Scientist: What surface does this nanobody cover on its target, a DUF1344 domain-containing protein from Hyphomicrobiales?

The target sequence is: MIGLVGLCSLAGLQATSAHAASVTNQNGEPHTLAVTEDGVKSELVVGAGETLTFCLTGCFITLPNGDRAALAGPESVELVGDGAIINR

The starting nanobody is: EVQLVESGGGLVQPGRSLTLSCAASGFAVSINDMGWYRQAPGKQRELVAAIWGDGTLYADSVKGRFTISRDNAKNSIYLQMNSLRPEDTALYYCAADLPDSGSDAYWGQGTQVTVSS

This is the structural model for those sequences.
Amino acid sequence: MIGLVGLCSLAGLQATSAHAASVTNQNGEPHTLAVTEDGVKSELVVGAGETLTFCLTGCFITLPNGDRAALAGPESVELVGDGAIINR
Amino acid sequence: EVQLVESGGGLVQPGRSLTLSCAASGFAVSINDMGWYRQAPGKQRELVAAIWGDGTLYADSVKGRFTISRDNAKNSIYLQMNSLRPEDTALYYCAADLPDSGSDAYWGQGTQVTVSS
């Protein structure tokens, strides 16, 4: 069991691994991360106060201010302003 | 044309070292995000080490043993792999993420590393 069952519809974001990174948007409006995971680019929109999981096998991210970073997987990212605090 | 060419793989005994090289053409390694990934049979490809701007990062499984580096004059990146273990056996890929391109990352062909007694 996914550890979590069940109610994985689209209203819930999919949780796929206990070792994924998480991102929490501490701002009062949505912010978007650009994510490259396994070479594939995507955008992750994080609503105000929302926490999402992503980056299962490592990834590069681009923050709203344009700063870039890599994540190994289990980091916690806090979006604050147009930047982030990355807790490794 | 963007190209990445890996080299340096081989068969080695546990505890030994290898250096992988990735020669890039069509873009500058100095200003783009670069990484080494690996894929063992039947597993997902995973990021092993990354270098971007002034930052470097390593997967926990290789931290302290592997070092990524960049040589701008040769337009290449390297992965120094020390204290190799059988679980490091995989096909190792160099990849480049060119943020301004809008494209997915570019990949090399891969170079095999096999760690076995």

Colleague: It covers several strands and their adjoining loops, mainly along target residues Thr36 to Lys41, Thr57 to Phe60, and Arg68 to Ala72. Numbering is sequential along each chain and follows no antibody scheme. Every structure and binding effect we discuss is a prediction, not an experimental finding.

Scientist: With the start as the running best, what does Asp97Tyr do?

Colleague: Asp97, in the binder's CDR3 loop, hydrogen bonds to target Thr36 and forms salt bridges with target Lys41 and Arg68. The variant ranks worse. It has no reliable modelled placement, so I can only infer that a bulky, neutral ring suits this polar spot poorly.

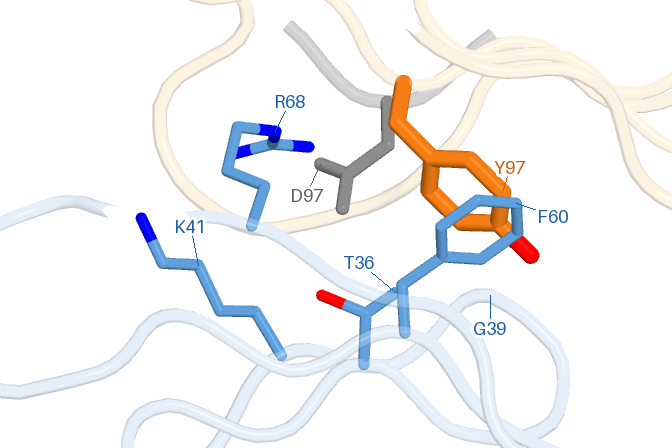
Asp97Tyr, with the old side chain in gray, the new one in orange, and target residues including Thr36, Lys41 and Arg68 in blue. These views use one predicted model apiece and draw its polar contacts as dashes; the text follows the consensus of the predictions, so the two can differ.

Scientist: What about Asp104Ser, in the same loop?

Colleague: The aspartate lies against target Val40 and hydrogen bonds to the backbone of target Lys41. Serine brings a predicted loss. It bonds to the backbone of target Gly39 instead, while binder Ser103 takes up a backbone bond with Lys41. These substitutes apparently do not repay the lost contacts.

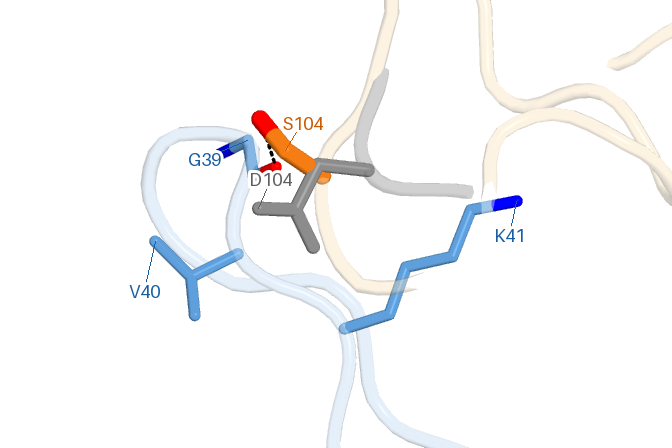
Asp104Ser beside target Gly39, Val40 and Lys41.

Scientist: And Leu98Ile?

Colleague: This CDR3 leucine only grazes target Lys41. The ranking is essentially unchanged. Isoleucine is just as peripheral, so rearranging the branches of this side chain probably matters little to the interface.

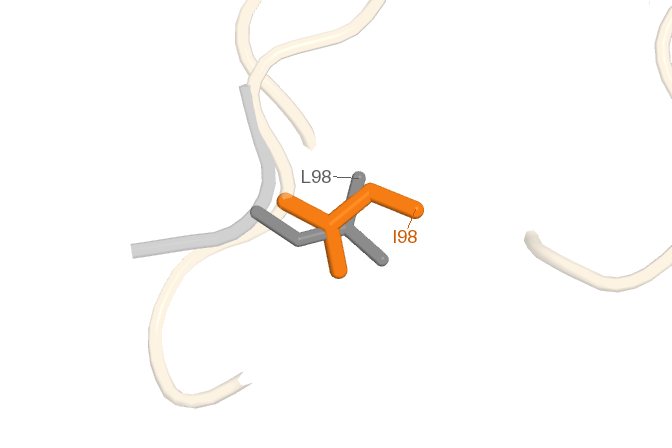
Leu98Ile, with no target residue near enough to be drawn.

Scientist: How does Ile31Ser fare?

Colleague: Ile31, in the binder's CDR1, makes no lasting contact with the target. The mutation is computed to be neutral. Serine makes none either, which may be why a switch from hydrophobic to polar is tolerated.

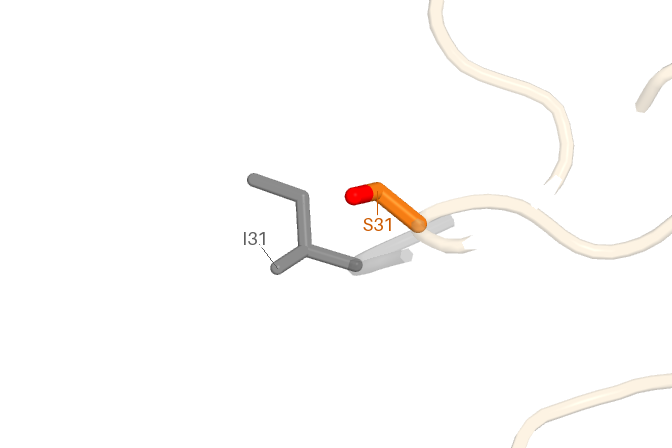
Ile31Ser, with no target residue within drawing range.

Scientist: What happens with Leu57Lys/Leu98Asn?

Colleague: Leu57, in the binder's CDR2, rests on target Ala70, Leu71 and Ala72, while Leu98 hardly reaches the target. The pair is predicted to bind far more weakly, and no dependable structure emerges. Putting a charge against that nonpolar patch is a plausible cause, but the two mutations cannot be separated here.

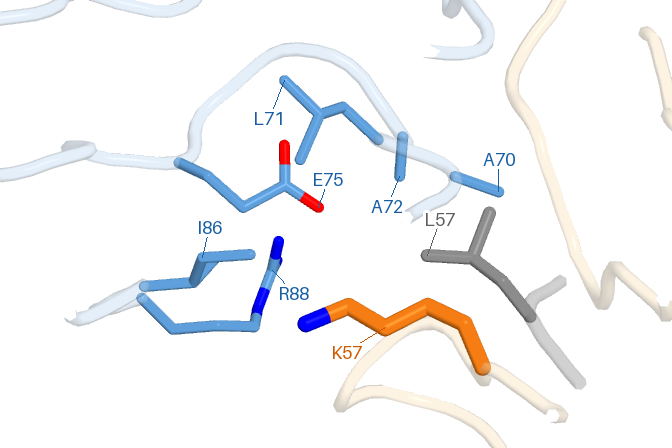
Leu57Lys near target Ala70, Leu71, Ala72, Glu75 and Arg88.

Scientist: What does Trp52Tyr change?

Colleague: This CDR2 tryptophan spreads over target Phe60, Arg68, Ala69 and Ala70, and hydrogen bonds to the Arg68 backbone. The variant ranks about level with the running best. Tyrosine gives up that bond and the Phe60 contact but covers the other three residues, suggesting that a smaller aromatic ring suffices. The tryptophan stays.

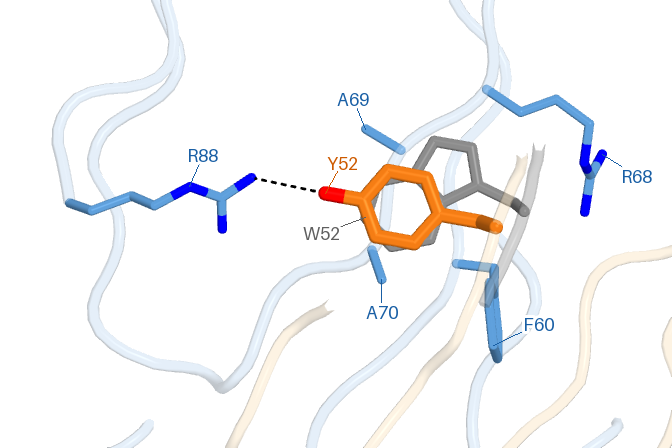
Trp52Tyr with target Phe60, Arg68, Ala69 and Ala70.

Scientist: And Leu57Thr?

Colleague: That removes the leucine lying across target Ala70 to Ala72. There is no clear predicted gain or loss. Threonine keeps only Ala70 from that patch but hydrogen bonds to target Arg88, so a polar contact may offset the reduced packing.

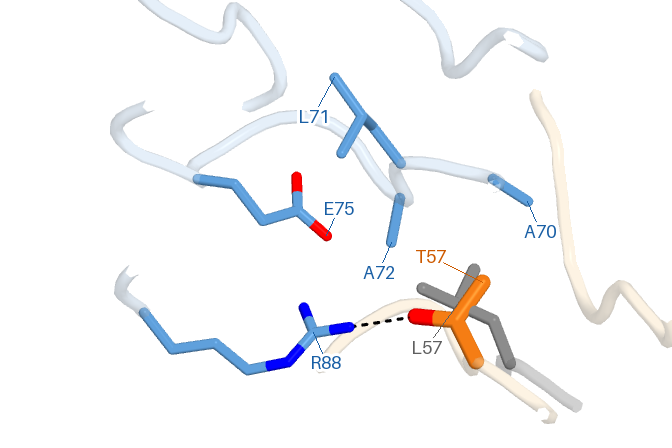
Leu57Thr alongside target Ala70, Leu71, Ala72 and Arg88.

Scientist: What about Ala50Phe?

Colleague: The methyl group of Ala50, in the binder's CDR2, sits against target Phe60. Phenylalanine is computed to be strongly unfavorable. The binder's position becomes uncertain, and the likely explanation is that a ring cannot fit where a methyl already meets the target.

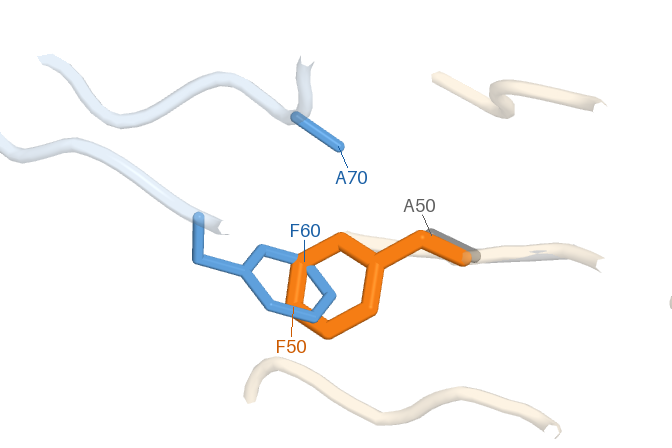
Ala50Phe laid onto the earlier design's pose, with target Phe60 and Ala70.

Scientist: How does Leu57Phe compare?

Colleague: Again the outgoing leucine contacts target Ala70, Leu71 and Ala72. This variant ranks far worse, with no trustworthy complex to inspect. Both side chains are hydrophobic, so the size and rigid shape of the ring are the probable trouble.

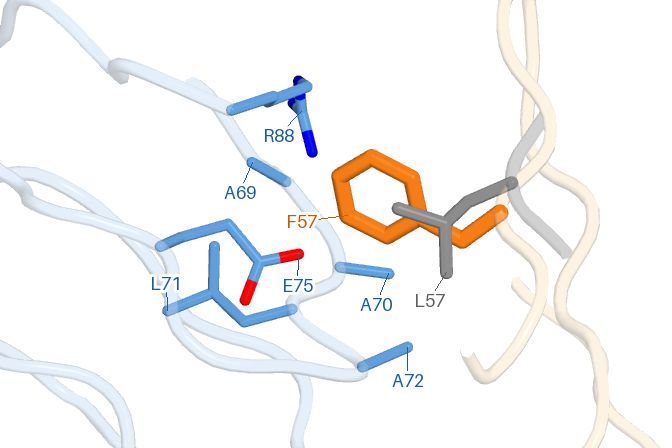
Leu57Phe near target Ala69, Ala70, Leu71 and Ala72.

Scientist: And Leu57Val?

Colleague: The same three leucine contacts are at stake. The valine variant is predicted to bind more tightly and becomes the running best. Valine touches target Ala70 and Ala72. Elsewhere, binder Arg45 gains a backbone hydrogen bond to target Thr57, while binder Trp52 loses contact with target Phe60. A shorter side chain that is still nonpolar may let the surfaces settle together more comfortably.

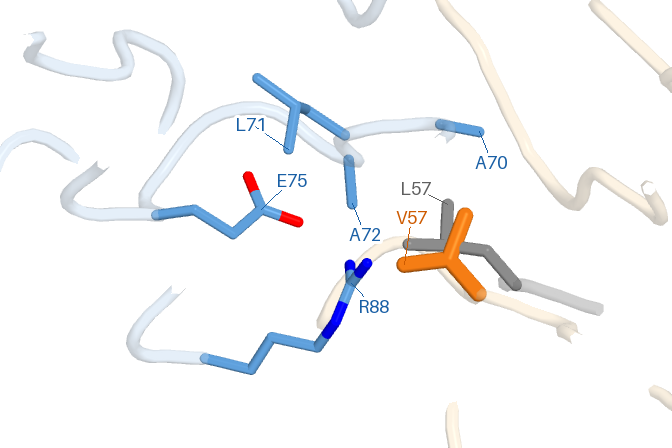
Leu57Val beside target Ala70, Leu71 and Ala72.

Scientist: With valine carried forward, what does Asp33Tyr do?

Colleague: Asp33, in the binder's CDR1, touches target Phe60 and forms a salt bridge with target Arg68. The predicted loss is large. Tyrosine still contacts both and even hydrogen bonds to the Arg68 backbone, but it cannot pair with the positive charge. That points to the salt bridge as valuable, though added bulk could also hurt.

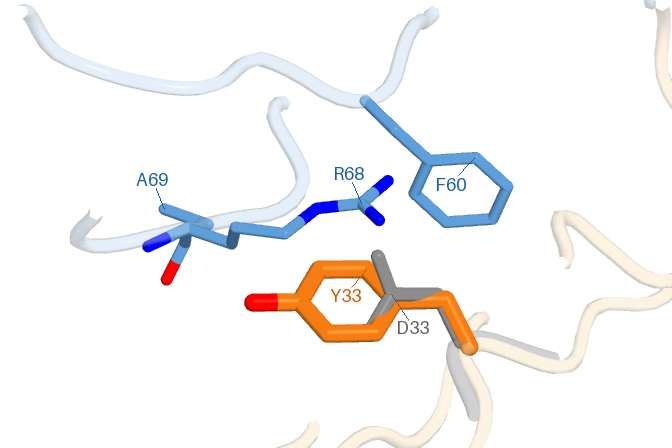
Asp33Tyr with target Phe60, Arg68 and Ala69.

Scientist: What about Val57Leu/Asp97Phe?

Colleague: The valine meets target Ala70 and Ala72. The aspartate touches target Thr36 and Phe60 and pairs with target Lys41 and Arg68. Together the mutations rank far worse, leaving the binding arrangement unresolved. Restoring leucine undoes a predicted gain, and phenylalanine probably adds a penalty, as tyrosine did at position 97.

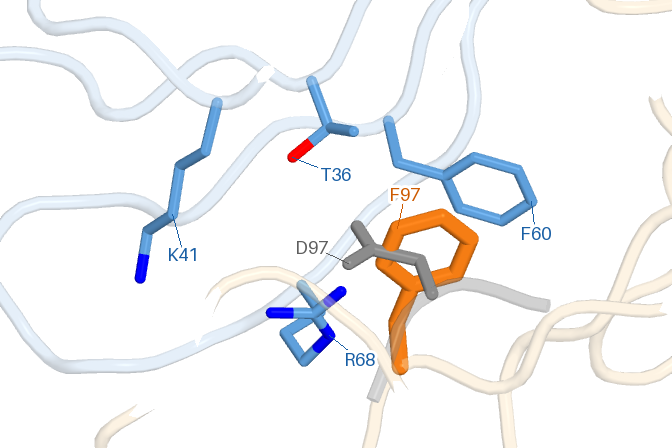
Asp97Phe among target Thr36, Lys41, Phe60 and Arg68.

Scientist: How does Ala50Leu fare?

Colleague: This replaces the methyl facing target Phe60, and the variant is predicted to bind much more weakly. Its contacts cannot be assigned reliably. Since leucine and phenylalanine both fare badly, the limit at this position appears to be space.

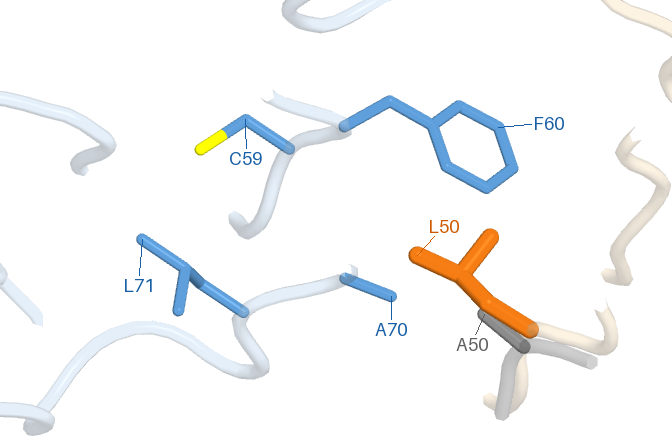
Ala50Leu near target Cys59, Phe60, Ala70 and Leu71.

Scientist: And Gly102Phe?

Colleague: Gly102, in the binder's CDR3, only skims target Lys41. The variant ranks about the same and is not kept. The ring likewise makes little contact, so it seems to have nothing to grip. Binder Leu98 gains a backbone hydrogen bond to Lys41, while binder Asp97 loses its salt bridge to target Arg68.

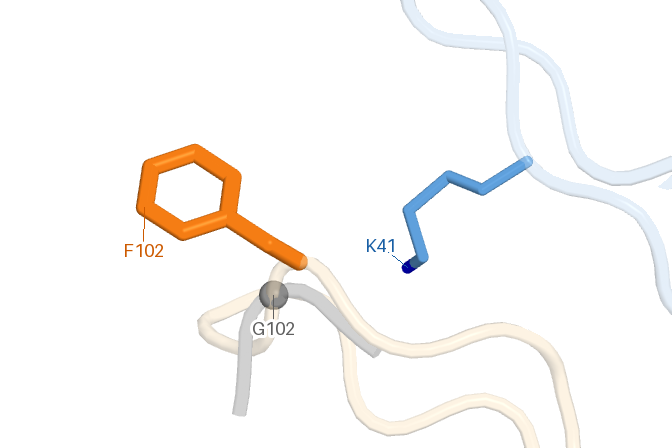
Gly102Phe with target Lys41.

Scientist: What does Asp104Leu do?

Colleague: The aspartate contacts target Val40 and bonds to the target's Lys41 backbone. Leucine is computed to be highly unfavorable. It still touches Val40, but its side chain cannot hydrogen bond, and binder Pro99 comes away from target Arg68. New backbone bonds from binder Leu98 and Ser103 to Lys41 do not rescue it, suggesting that the aspartate's polar end matters.

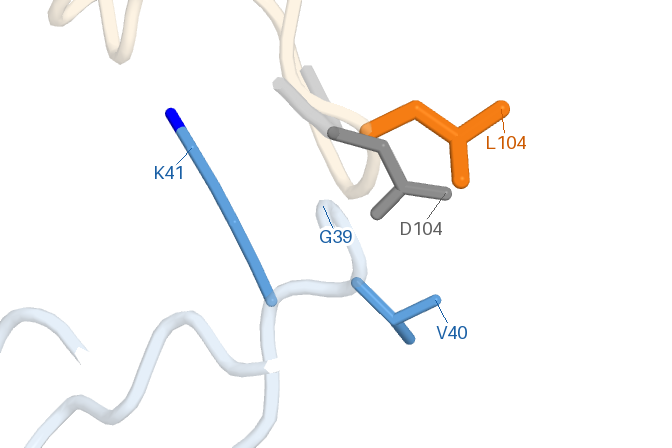
Asp104Leu beside target Gly39, Val40 and Lys41.

Scientist: What happens with Asp97Thr/Gly102Pro?

Colleague: In the running best, Asp97 bonds to target Thr36, touches target Phe60 and has both salt bridges, while Gly102 sits at the fringe by target Lys41. The pair gives a predicted gain, and both mutations are carried forward. Threonine simply rests against Thr36, and proline scarcely meets the target, but binder Leu98, Ser101 and Ser103 all gain backbone hydrogen bonds to Lys41. Proline restricts backbone motion and threonine is compact, so together they may shape the loop around that lysine. Neither can take the credit alone.

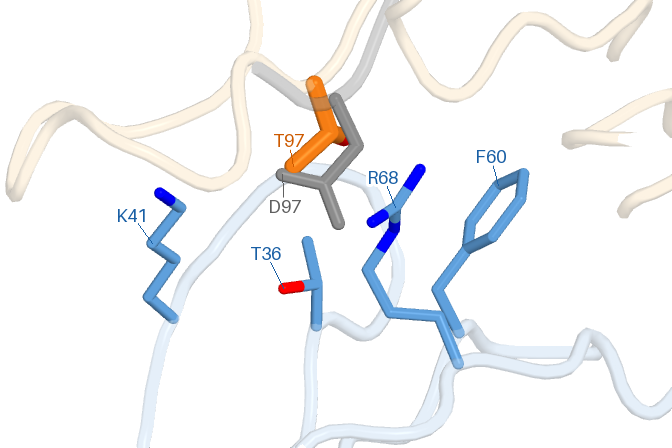
Asp97Thr among target Thr36, Lys41, Phe60 and Arg68.

Scientist: And Met34Val/Asp104Glu?

Colleague: Met34, in the binder's CDR1, just brushes target Phe60, and the aspartate still holds target Val40 and the Lys41 backbone. This variant ranks far worse and has no convincing docked position. Glutamate keeps the charge but may be too long for the backbone bond. Alternatively, replacing the methionine could disturb the nanobody's own packing.

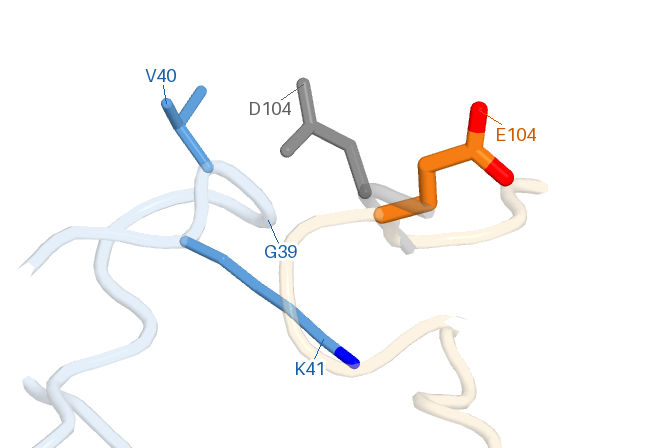
Asp104Glu laid onto the earlier design's pose, with target Gly39, Val40 and Lys41.

Scientist: How about Ala59Gln?

Colleague: Ala59, in the binder's CDR2, has only marginal contact with target Ala72. The variant ranks better and becomes the running best. Glutamine reaches His19 in a target loop, so its extra length probably helps by extending the interface.

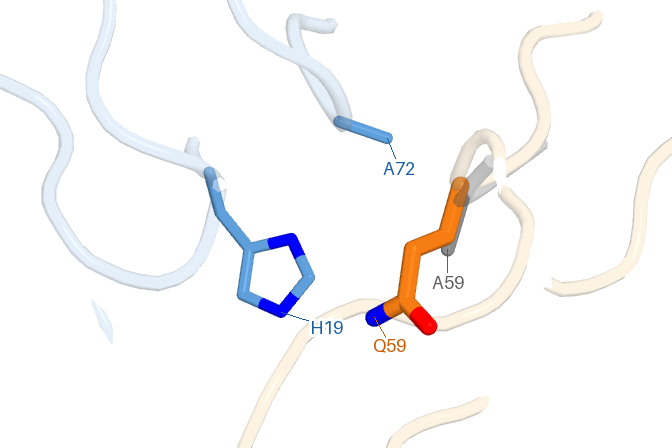
Ala59Gln with target His19 and Ala72.

Scientist: What does Val57Thr/Asp104Asn do?

Colleague: The valine lies on target Ala70 and Ala72, and the aspartate engages target Val40 and Lys41. The combination is predicted to bind more weakly. Threonine trades Ala72 for a hydrogen bond to target Arg88, while asparagine preserves both of the aspartate's contacts. The contacts alone do not settle the cause, which could be reduced nonpolar packing, the missing negative charge, or both.

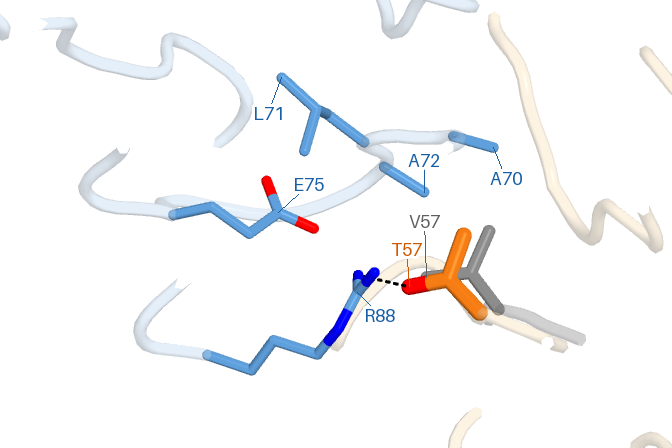
Val57Thr near target Ala70, Ala72 and Arg88.

Scientist: Which design ranks best overall?

Colleague: The one carrying Leu57Val/Ala59Gln/Asp97Thr/Gly102Pro. It ranks far better than the start, and its interface is predicted with confidence.

Its sequence is: EVQLVESGGGLVQPGRSLTLSCAASGFAVSINDMGWYRQAPGKQRELVAAIWGDGTVYQDSVKGRFTISRDNAKNSIYLQMNSLRPEDTALYYCAATLPDSPSDAYWGQGTQVTVSS

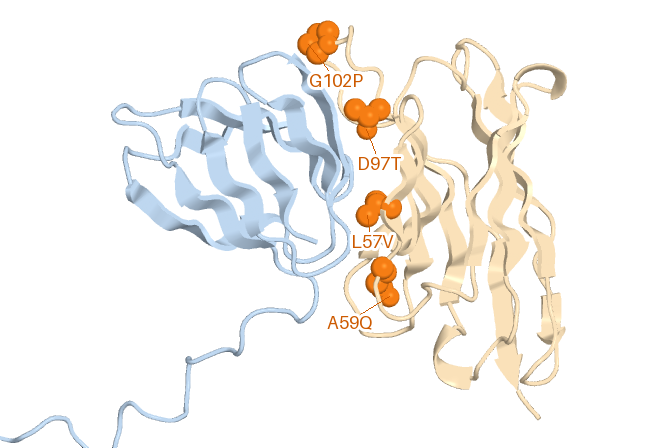
The whole final complex, with the target in pale blue, the binder in pale orange, and side chains that differ from the start as orange spheres.

Scientist: So what does this target want from a binder?

Colleague: Around target Phe60 and Arg68, the predictions favor a tiny alanine at binder position 50, a charge-pairing aspartate at 33, and an aromatic ring at 52, either tryptophan or tyrosine. They favor a compact, nonpolar valine at binder position 57 against target Ala70 and Ala72, and a glutamine at binder position 59 that reaches target His19.

In CDR3, they favor aspartate at 104, and threonine at 97 together with proline at 102, with the loop's backbone bonding to target Lys41. The binder's framework also contributes modelled contacts, Arg45 and Trp107 at target Asp38 and Leu47 at target Thr57, though no variant tests them.

The predictions argue against enlarging binder position 50, placing aromatic rings at 33, 57 or 97, and giving up the aspartate at 104. The single mutations at 31, 98 and 102, where side chains make little or no target contact, leave predicted binding about the same.